The binder in this run, an antibody Fv, covered an arginine-rich helical stretch of its target, along with a neighboring hydrophobic patch and a loop bearing a tyrosine. The target was the UPF0102 protein SAMN02910369_01729 from Eubacteriales, possibly just one domain of it. All complexes here were computer models, and the binding outcomes were predicted from them, not measured.

Target sequence: MENKRRLGAKWERIVADYLRDQGYVILEMNYRTRYSEIDVVAQDSRDLVFVEVKYRTTAAAGDPLESITPTKIRRIRNAALSFLRDKGYDIDNTSIRFDAVGVLGDKINHIKNAF

Starting design: VH: EVQLVESGGGLIQPGGSLRLSCVVSGFTFSFFEMSWIRQAPGKGLEWVSVIIIKNIAAYADSVKGRFTISRDSSQNTLYLQMNSLRAEDTAVYYCARYDLGYTAWGQGTLVTVSS VL: DIQMTQSPSPLSASVGDRVTITCQASQDIRRFLNWYQQKPGKAPKLLIHDASKLQAGVPSRFSGSGSGTDFTFTISSLQPEDIATYYCQQNETALDTFGGGTKVEIK

Predicted complex (target, then binder):
């Protein structure tokens, strides 16, 4: 927890710049509720994309998807579904995707449809 | 227009196997979490299993190791493979779509396990 | 696993009465509690998600409140068509857990 909030702000810029370079349109950063948060919401062509960002301090931190449990995924997806309803999206007819992005310094590991 | 139709229920002896199917239409099947929820005669609702994404699922303790949830997006079909059936598995089995709660349900298919 | 305890069960009331059903979770589930109505021979219908958010098309006489472990479902003025069994359900975890149900009957 030491400098992760300051490092988190840096990763927000790094990930936002990366996603924009990939042609995404950033819609929201750090969408937070009392009990959950969404790191990035972006548009990739027709897909509304929810991005989970994992900031790595060392190369040994592993990949973004390691040890993700069904409960953790449900919590992330609940936050996304809440966002969609709060913003008035038609969930039945919206193309939605969940991505994971690992950040180590300036290096990006982007996994589409991660969960 | 969202429709879920279960089939495959019937009478089976203890120790037997049965495969339930749920054919879906009217939504982007591969995106949504899907569950099986059962109701024994005269009893309450019991969640059985969820499939969140192709290879990530969770199970109630009472069925873990005996039941397997899966889906085939090309056929818009959710499955529940039930093995080593017991009398206490007797219930109406519903398939349901998760969207901050179960917003769409099938009509149910009855499974009766008795000698 | 999270245990969900509903009360009362059953419940008898008159048309026009205010009906209150409670649901208690065995551990903190924040606001991730849903309420369902089930009529005999029918599949359940989601009425309320996230403790207090009404589904589209659900009459405003239905309401929910609470967070943490203690939740309340209210019908402000019971109507004859509200005869049903009502279930709470937690979705804080992927192991969705339902309460035992509350059958609401007209006196």
């Amino acid at each position: 927890m030491e400098n992760k909030r300051r490092l988190g702000a840096k990763w927000e810029r790094i990930v936002a710049d990366y996603l924009r370079d990939q042609g995404y349109v950033i819609l929201e950063m750090n969408y937070r509720t009392r009990y959950s948060e969404i790191d990035v919401v972006a548009q990739d062509s027709r897909d509304l994309v929810f991005v989970e960002v994992k900031y790595r301090t060392t190369a040994a931190a592993g990949d973004p998807l390691e040890s993700i449990t069904p409960t953790k995924i449900r919590r992330i997806r609940n936050a996304a579904l809440s966002f969609l309803r709060d913003k008035g999206y038609d969930i039945d007819n919206t193309s939605i995707r969940f991505d994971a992005v690992g950040v180590l310094g300036d290096k990006i590991n982007h996994i589409k449809n991660a969960f | 227009e969202v429709q879920l139709v279960e089939s495959g229920g019937g009478l089976i002896q203890p120790g037997g196997s049965l495969r339930l199917s749920c054919v879906v239409s009217g939504f982007t099947f591969s995106f949504f979490e899907m569950s099986w929820i059962r109701q024994a005669p005269g009893k309450g609702l019991e969640w059985v299993s969820v499939i969140i994404i192709k290879n990530i699922a969770a199970y109630a303790d009472s069925v873990k190791g005996r039941f397997t949830i899966s889906r085939d997006s090309s056929q818009n079909t959710l499955y529940l493979q039930m093995n080593s059936l017991r009398a206490e598995d007797t219930a109406v089995y519903y398939c349901a779509r998760y969207d901050l709660g179960y917003t769409a349900w099938g009509q149910g298919t009855l499974v009766t396990v008795s000698s | 696993d999270i245990q969900m305890t509903q009360s009362p069960s059953p419940l008898s009331a008159s048309v026009g009465d205010r009906v209150t059903i409670t649901c208690q979770a065995s551990q903190d589930i924040r606001r991730f509690l849903n309420w369902y109505q089930q009529k005999p021979g029918k599949a359940p219908k989601l009425l309320i998600h996230d403790a207090s958010k009404l589904q589209a098309g659900v009459p405003s006489r239905f309401s929910g409140s609470g967070s943490g472990t203690d939740f309340t479902f209210t019908i402000s003025s019971l109507q004859p068509e509200d005869i049903a069994t009502y279930y709470c359900q937690q979705n804080e975890t992927a192991l969705d857990t339902f309460g035992g149900g509350t059958k609401v009957e007209i006196k």

Residues are numbered sequentially along each chain, not by an antibody scheme. Each candidate was compared with the parent, the best design up to that point.

## Candidate 1

The heavy chain received arginine in place of Ser30, which had no steady contact, and leucine in place of Ile53, which lay against target Phe115. Predicted binding was sharply reduced. No reliable pose emerged, so neither the added charge near an arginine-rich surface nor the reshaped side chain could be singled out.

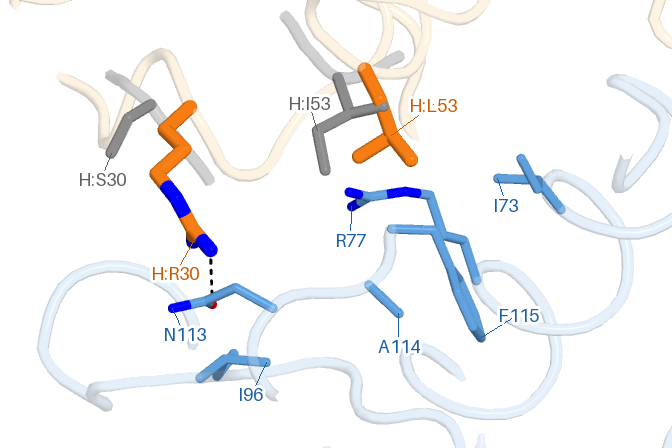
Heavy-chain Arg30 and Leu53 with target Ile73, Arg77 and Phe115, showing old side chains in gray, new ones in orange and target residues in blue. Each close-up shows one of several predicted models, with close polar atoms joined by dashes; only those that persist from model to model count as bonds in the text.

## Candidate 2

Leucine went in place of heavy-chain Phe32, which touched target Ile91, and glutamine in place of heavy-chain Arg97, which had no lasting contact. The pair was expected to hurt. The pose was uncertain, though leucine may have fallen short of Ile91, or Arg97 may have supported its own loop.

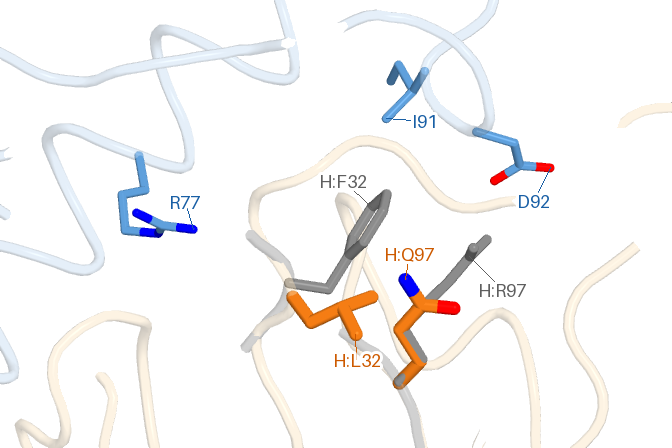
Heavy-chain Leu32 and Gln97, overlaid on the parent's pose, with target Arg77, Ile91 and Asp92.

## Candidate 3

The light chain took glycine in place of Arg30 and isoleucine in place of Thr93. Arg30 had rested on target Tyr35 and hydrogen-bonded to its backbone, while sitting near the like charge of target Arg75. Thr93 had touched target Thr71.

Predicted binding fell, and the complex could not be modeled with confidence. Losing the hold on Tyr35 may have outweighed any relief from repulsion.

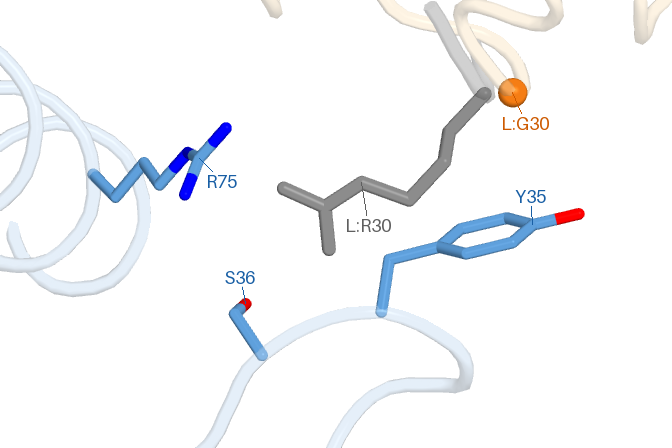
Light-chain Gly30, overlaid on the parent's pose, with target Tyr35, Ser36 and Arg75.

## Candidate 4

This candidate had isoleucine in place of heavy-chain Phe32, beside target Ile91, and aspartate in place of heavy-chain Ile52, which packed against target Pro70 and Ile73. A large reduction in binding was predicted, with no dependable pose. Burying a charge against nonpolar residues is costly, making aspartate a plausible cause.

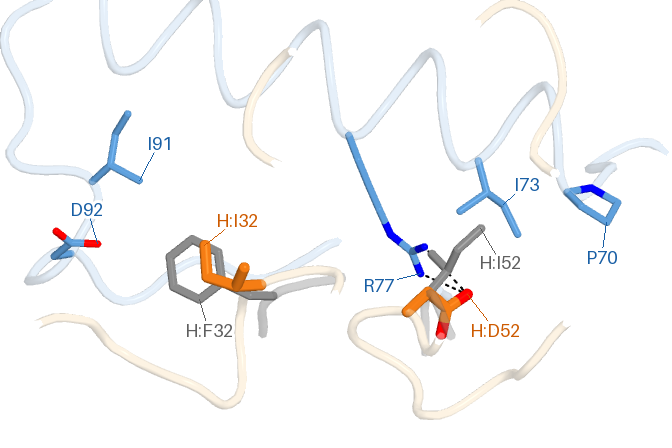
Heavy-chain Ile32 and Asp52 with target Pro70, Ile73 and Ile91.

## Candidate 5

Tryptophan appeared twice: in place of heavy-chain Ile52, over target Pro70 and Ile73, and in place of light-chain Thr93, next to target Thr71. The changes were expected to hurt binding. The model settled on no clear arrangement, perhaps because one or both bulky rings lacked room.

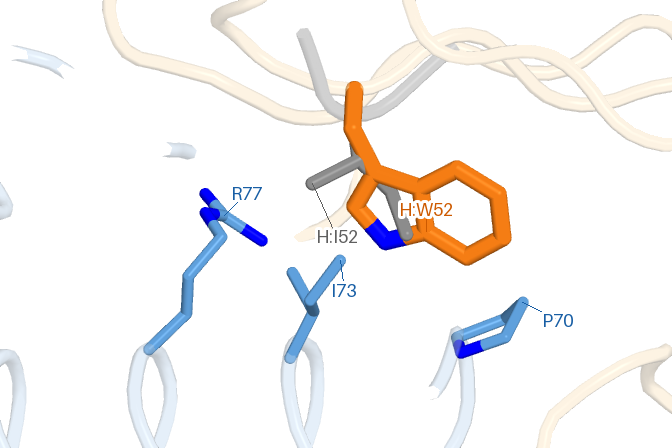
Heavy-chain Trp52 with target Pro70, Ile73 and Arg77.

## Candidate 6

The heavy chain carried leucine in place of Phe27, which only grazed target Asp92, and phenylalanine in place of Tyr98. That tyrosine had leaned on target Arg74 and Asn78 and hydrogen-bonded to the latter.

Predicted binding dropped steeply, leaving no trustworthy pose. Position 27 often shapes the first heavy-chain binding loop, so the cost may have been indirect.

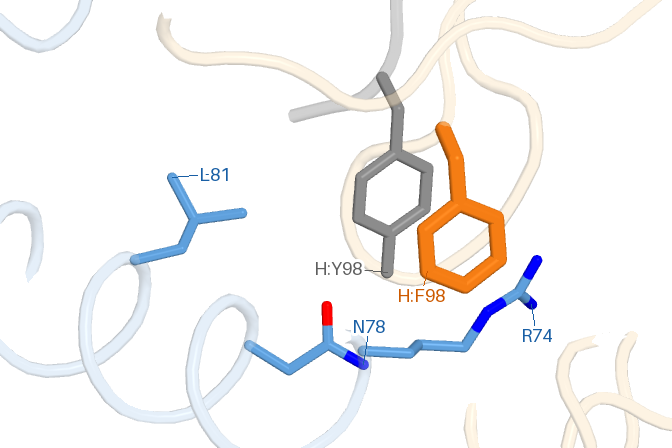
Heavy-chain Phe98 with target Arg74, Asn78 and Leu81.

## Candidate 7

Leucine in place of heavy-chain Ile52 came with methionine in place of heavy-chain Ile56. Both isoleucines had covered target Pro70 and Ile73. Predicted binding was essentially unchanged, and the parent stayed.

Both replacements kept those contacts, suggesting that this patch accepted various aliphatic shapes. Elsewhere, light-chain Asp50 gained a salt bridge to target Arg34, while heavy-chain Tyr98 lost its hydrogen bond to target Asn78.

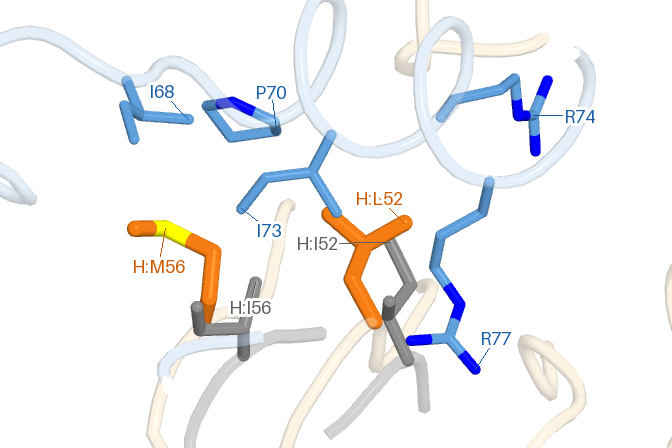
Heavy-chain Leu52 and Met56 with target Pro70, Ile73 and Arg74.

## Candidate 8

The heavy chain got phenylalanine in place of both Leu100, which touched target Asn78 and Leu81, and Tyr102, which brushed target Arg74. The prediction for binding hardly moved, so the parent was retained.

Phe100 kept the leucine's partners and reached target Tyr35, while Phe102 made no steady contact. Any gain may have been offset as heavy-chain Phe32 left target Ile91 and the hydrogen bond to target Asn78 disappeared.

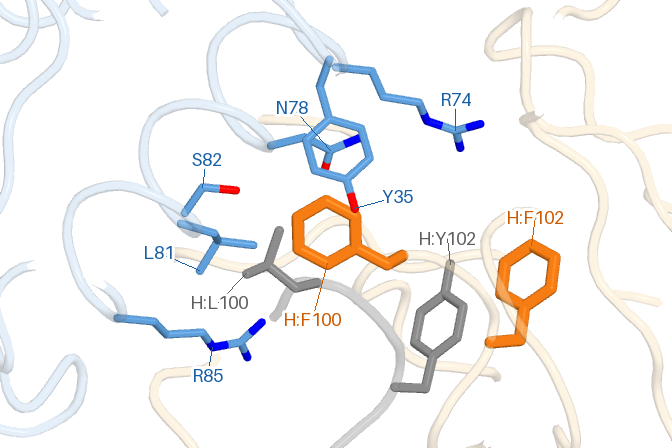
Heavy-chain Phe100 and Phe102 with target Tyr35, Arg74, Asn78 and Leu81.

## Candidate 9

Histidine went in place of heavy-chain Phe27, at the fringe near target Asp92, and threonine in place of light-chain Ala94. The alanine had sat against target Pro70, its backbone hydrogen-bonded to target Thr71.

Predicted binding was reduced, and the pose was unresolved. Disturbing the heavy-chain loop or crowding Pro70 could each have contributed.

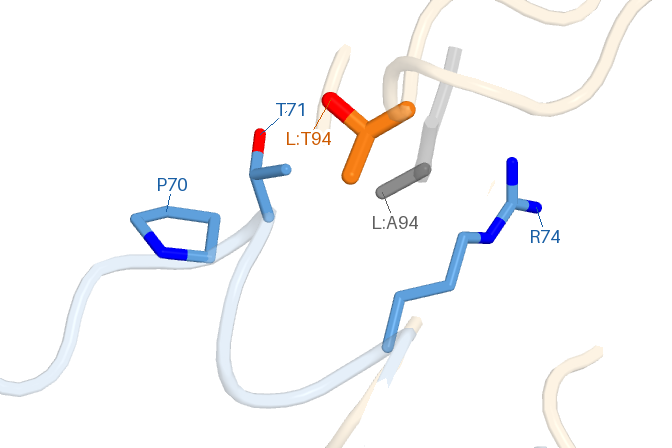
Light-chain Thr94 with target Pro70, Thr71 and Arg74.

## Candidate 10

The light chain received tyrosine in place of Phe32, which lay on target Tyr35, and asparagine in place of Asp96, which formed a salt bridge with target Arg74. Together they were expected to hurt. No convincing pose was found, but neutral asparagine cannot form a salt bridge, which offered one explanation.

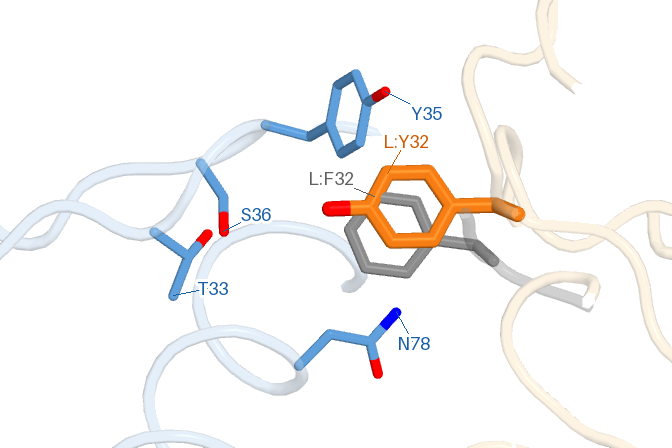
Light-chain Tyr32 with target Tyr35, Ser36 and Asn78.

## Candidate 11

This candidate combined leucine in place of heavy-chain Phe32, the neighbor of target Ile91, with glutamate in place of heavy-chain Ile56, which covered target Pro70 and Ile73. Predicted binding was greatly reduced, with no firm placement of the binder. Charge on that nonpolar patch was again a suspect, although every candidate that replaced this phenylalanine had also lost ground.

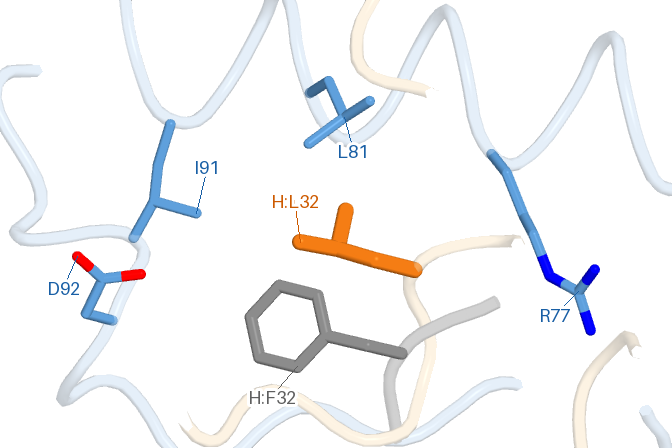
Heavy-chain Leu32 with target Leu81, Ile91 and Asp92.

## Candidate 12

Valine stood in place of heavy-chain Ile52, against target Pro70 and Ile73, and glutamate in place of light-chain Asp96, the salt-bridge partner of target Arg74. These conservative changes were expected to hurt badly. The pose was unreliable. Glutamate kept the charge, but its extra length may have misplaced it.

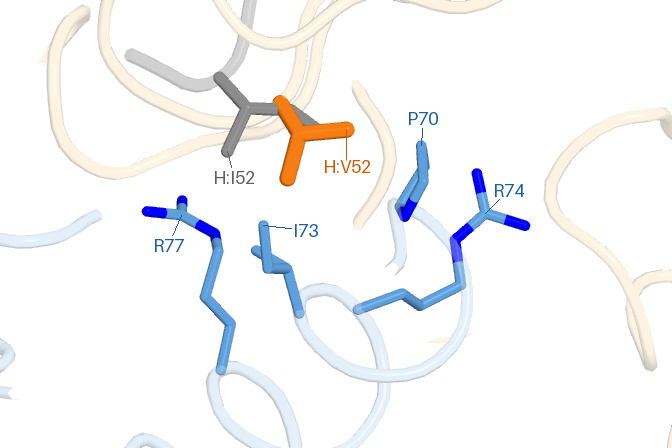
Heavy-chain Val52 with target Pro70, Ile73 and Arg74.

## Candidate 13

The heavy chain took valine in place of Ile52, over target Pro70 and Ile73, and phenylalanine in place of Tyr98, which contacted target Arg74 and Asn78. Predicted binding improved, and this candidate became the parent.

Val52 kept both contacts. Phe98 stayed on Arg74, gave up Asn78 and formed a backbone hydrogen bond to target Arg77. Heavy-chain Phe31 traded its own bond to Arg77 for packing against it and target Leu84, while heavy-chain Ile53 reached Ile73.

Slightly smaller side chains may have let the loops settle closer. Both changes had appeared in losing candidates, which suggested that their partners there, light-chain Glu96 and heavy-chain Leu27, had been the liabilities.

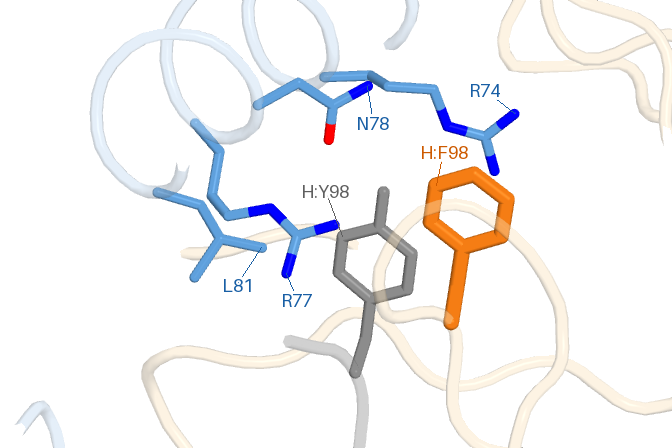
Heavy-chain Phe98 with target Arg74, Arg77 and Asn78.

## Candidate 14

The light chain received methionine in place of Phe32, on target Tyr35, and aspartate in place of Asn91, which just skimmed target Arg74. The pair was expected to help, and both changes were carried forward.

Met32 still lay on Tyr35, and Asp91 remained only marginally in touch with Arg74, so the contacts did not explain the gain. Extra negative charge near the target's arginines may have contributed.

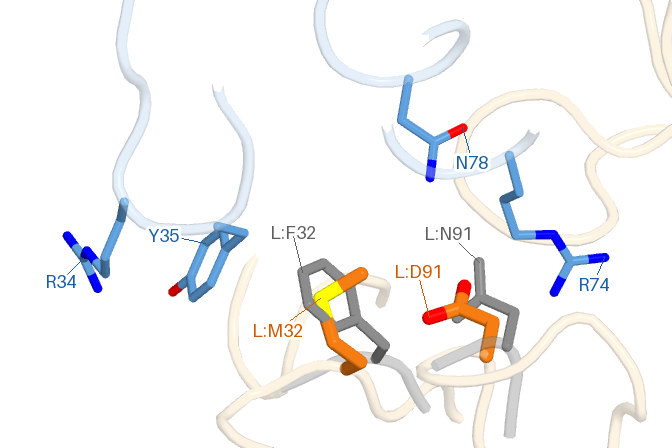
Light-chain Met32 and Asp91 with target Arg34, Tyr35 and Arg74.

## Candidate 15

Methionine went in place of heavy-chain Phe31, which nestled among target Arg77, Leu81, Leu84, Ile91, Ile96 and Phe98. Glycine went in place of heavy-chain Lys54, which touched target Asn113 and Phe115. Predicted binding was improved, making this the new parent.

Met31 kept all the ring's partners, added target Ala80 and restored the backbone hydrogen bond to Arg77. Gly54 scarcely reached Phe115, and heavy-chain Leu100 slipped off Leu81. Flexible methionine may have fitted the hydrophobic patch better, though removing lysine's positive charge could also have helped.

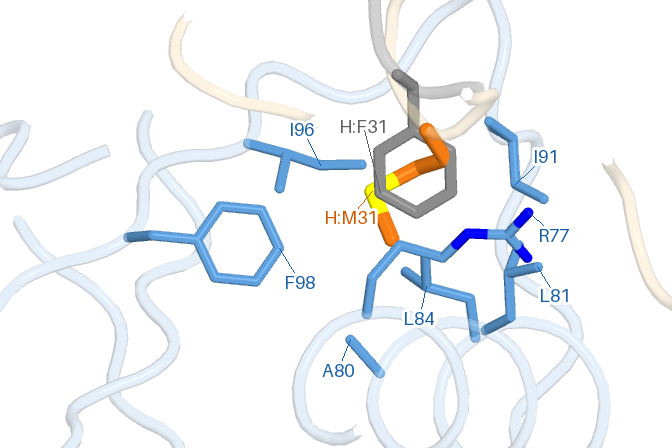
Heavy-chain Met31 with target Arg77, Ala80, Leu81, Leu84, Ile91, Ile96 and Phe98.

## Candidate 16

Threonine was put in place of heavy-chain Ile53, by now in contact with target Ile73, Arg77, Phe98 and Phe115. It also went in place of light-chain Ala94, beside target Pro70 and Thr71. Predicted binding fell sharply, and the parent was kept.

Thr53 held only Phe115. Thr94 preserved the alanine's contacts and added target Arg74, but heavy-chain Ala58 lost Pro70, and heavy-chain Met31 lost target Leu84 and Ile91. The smaller, polar residue at 53 probably weakened the hydrophobic packing, although Thr94 had now featured in two losses.

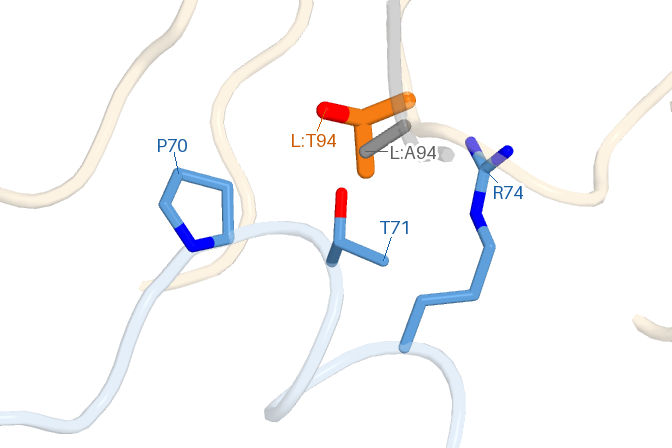
Light-chain Thr94 with target Pro70, Thr71 and Arg74.

## What the predictions favor

Candidate 15 was the best design overall, with a confidently modeled interface and far better predicted binding than the start. It carried heavy-chain Met31, Val52, Gly54 and Phe98, plus light-chain Met32 and Asp91.

Final design: VH: EVQLVESGGGLIQPGGSLRLSCVVSGFTFSMFEMSWIRQAPGKGLEWVSVIVIGNIAAYADSVKGRFTISRDSSQNTLYLQMNSLRAEDTAVYYCARFDLGYTAWGQGTLVTVSS VL: DIQMTQSPSPLSASVGDRVTITCQASQDIRRMLNWYQQKPGKAPKLLIHDASKLQAGVPSRFSGSGSGTDFTFTISSLQPEDIATYYCQQDETALDTFGGGTKVEIK

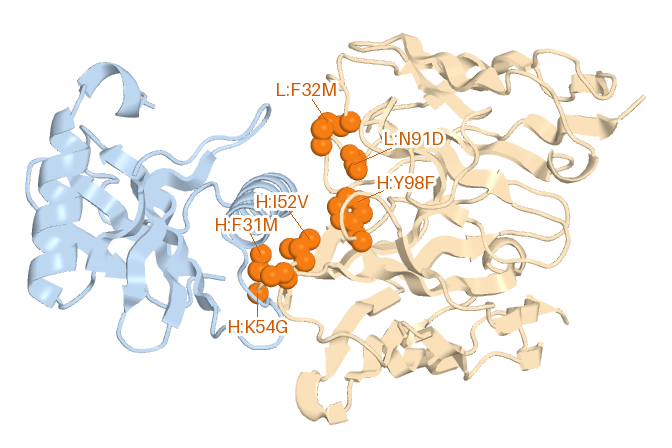
The whole final complex, with the target in pale blue, the binder in pale orange and side chains that differ from the start as orange spheres.

Changes always came in pairs, so lessons about single positions remain inferences. The predictions favor a flexible hydrophobic residue at heavy-chain 31, in the patch around target Leu81, Ile96 and Phe98, with isoleucine at heavy-chain 53 beside it. Target Pro70 and Ile73 suit moderate aliphatic side chains at heavy-chain 52 and 56.

Along the target's helix, the models favor acidic partners: heavy-chain Glu33 and light-chain Asp96 for Arg74, light-chain Glu92 for Arg75, and heavy-chain Asp99 for Arg85. Target Arg77 takes backbone hydrogen bonds and packing from heavy-chain Met31 and Phe98, while light-chain 30 to 32 cover target Tyr35.

The predictions argue against charge or great bulk over target Pro70 and Ile73, and against enlarging light-chain Ala94. They also discourage replacing heavy-chain Phe27, Phe32 or Ile53, or altering light-chain Asp96, even to glutamate.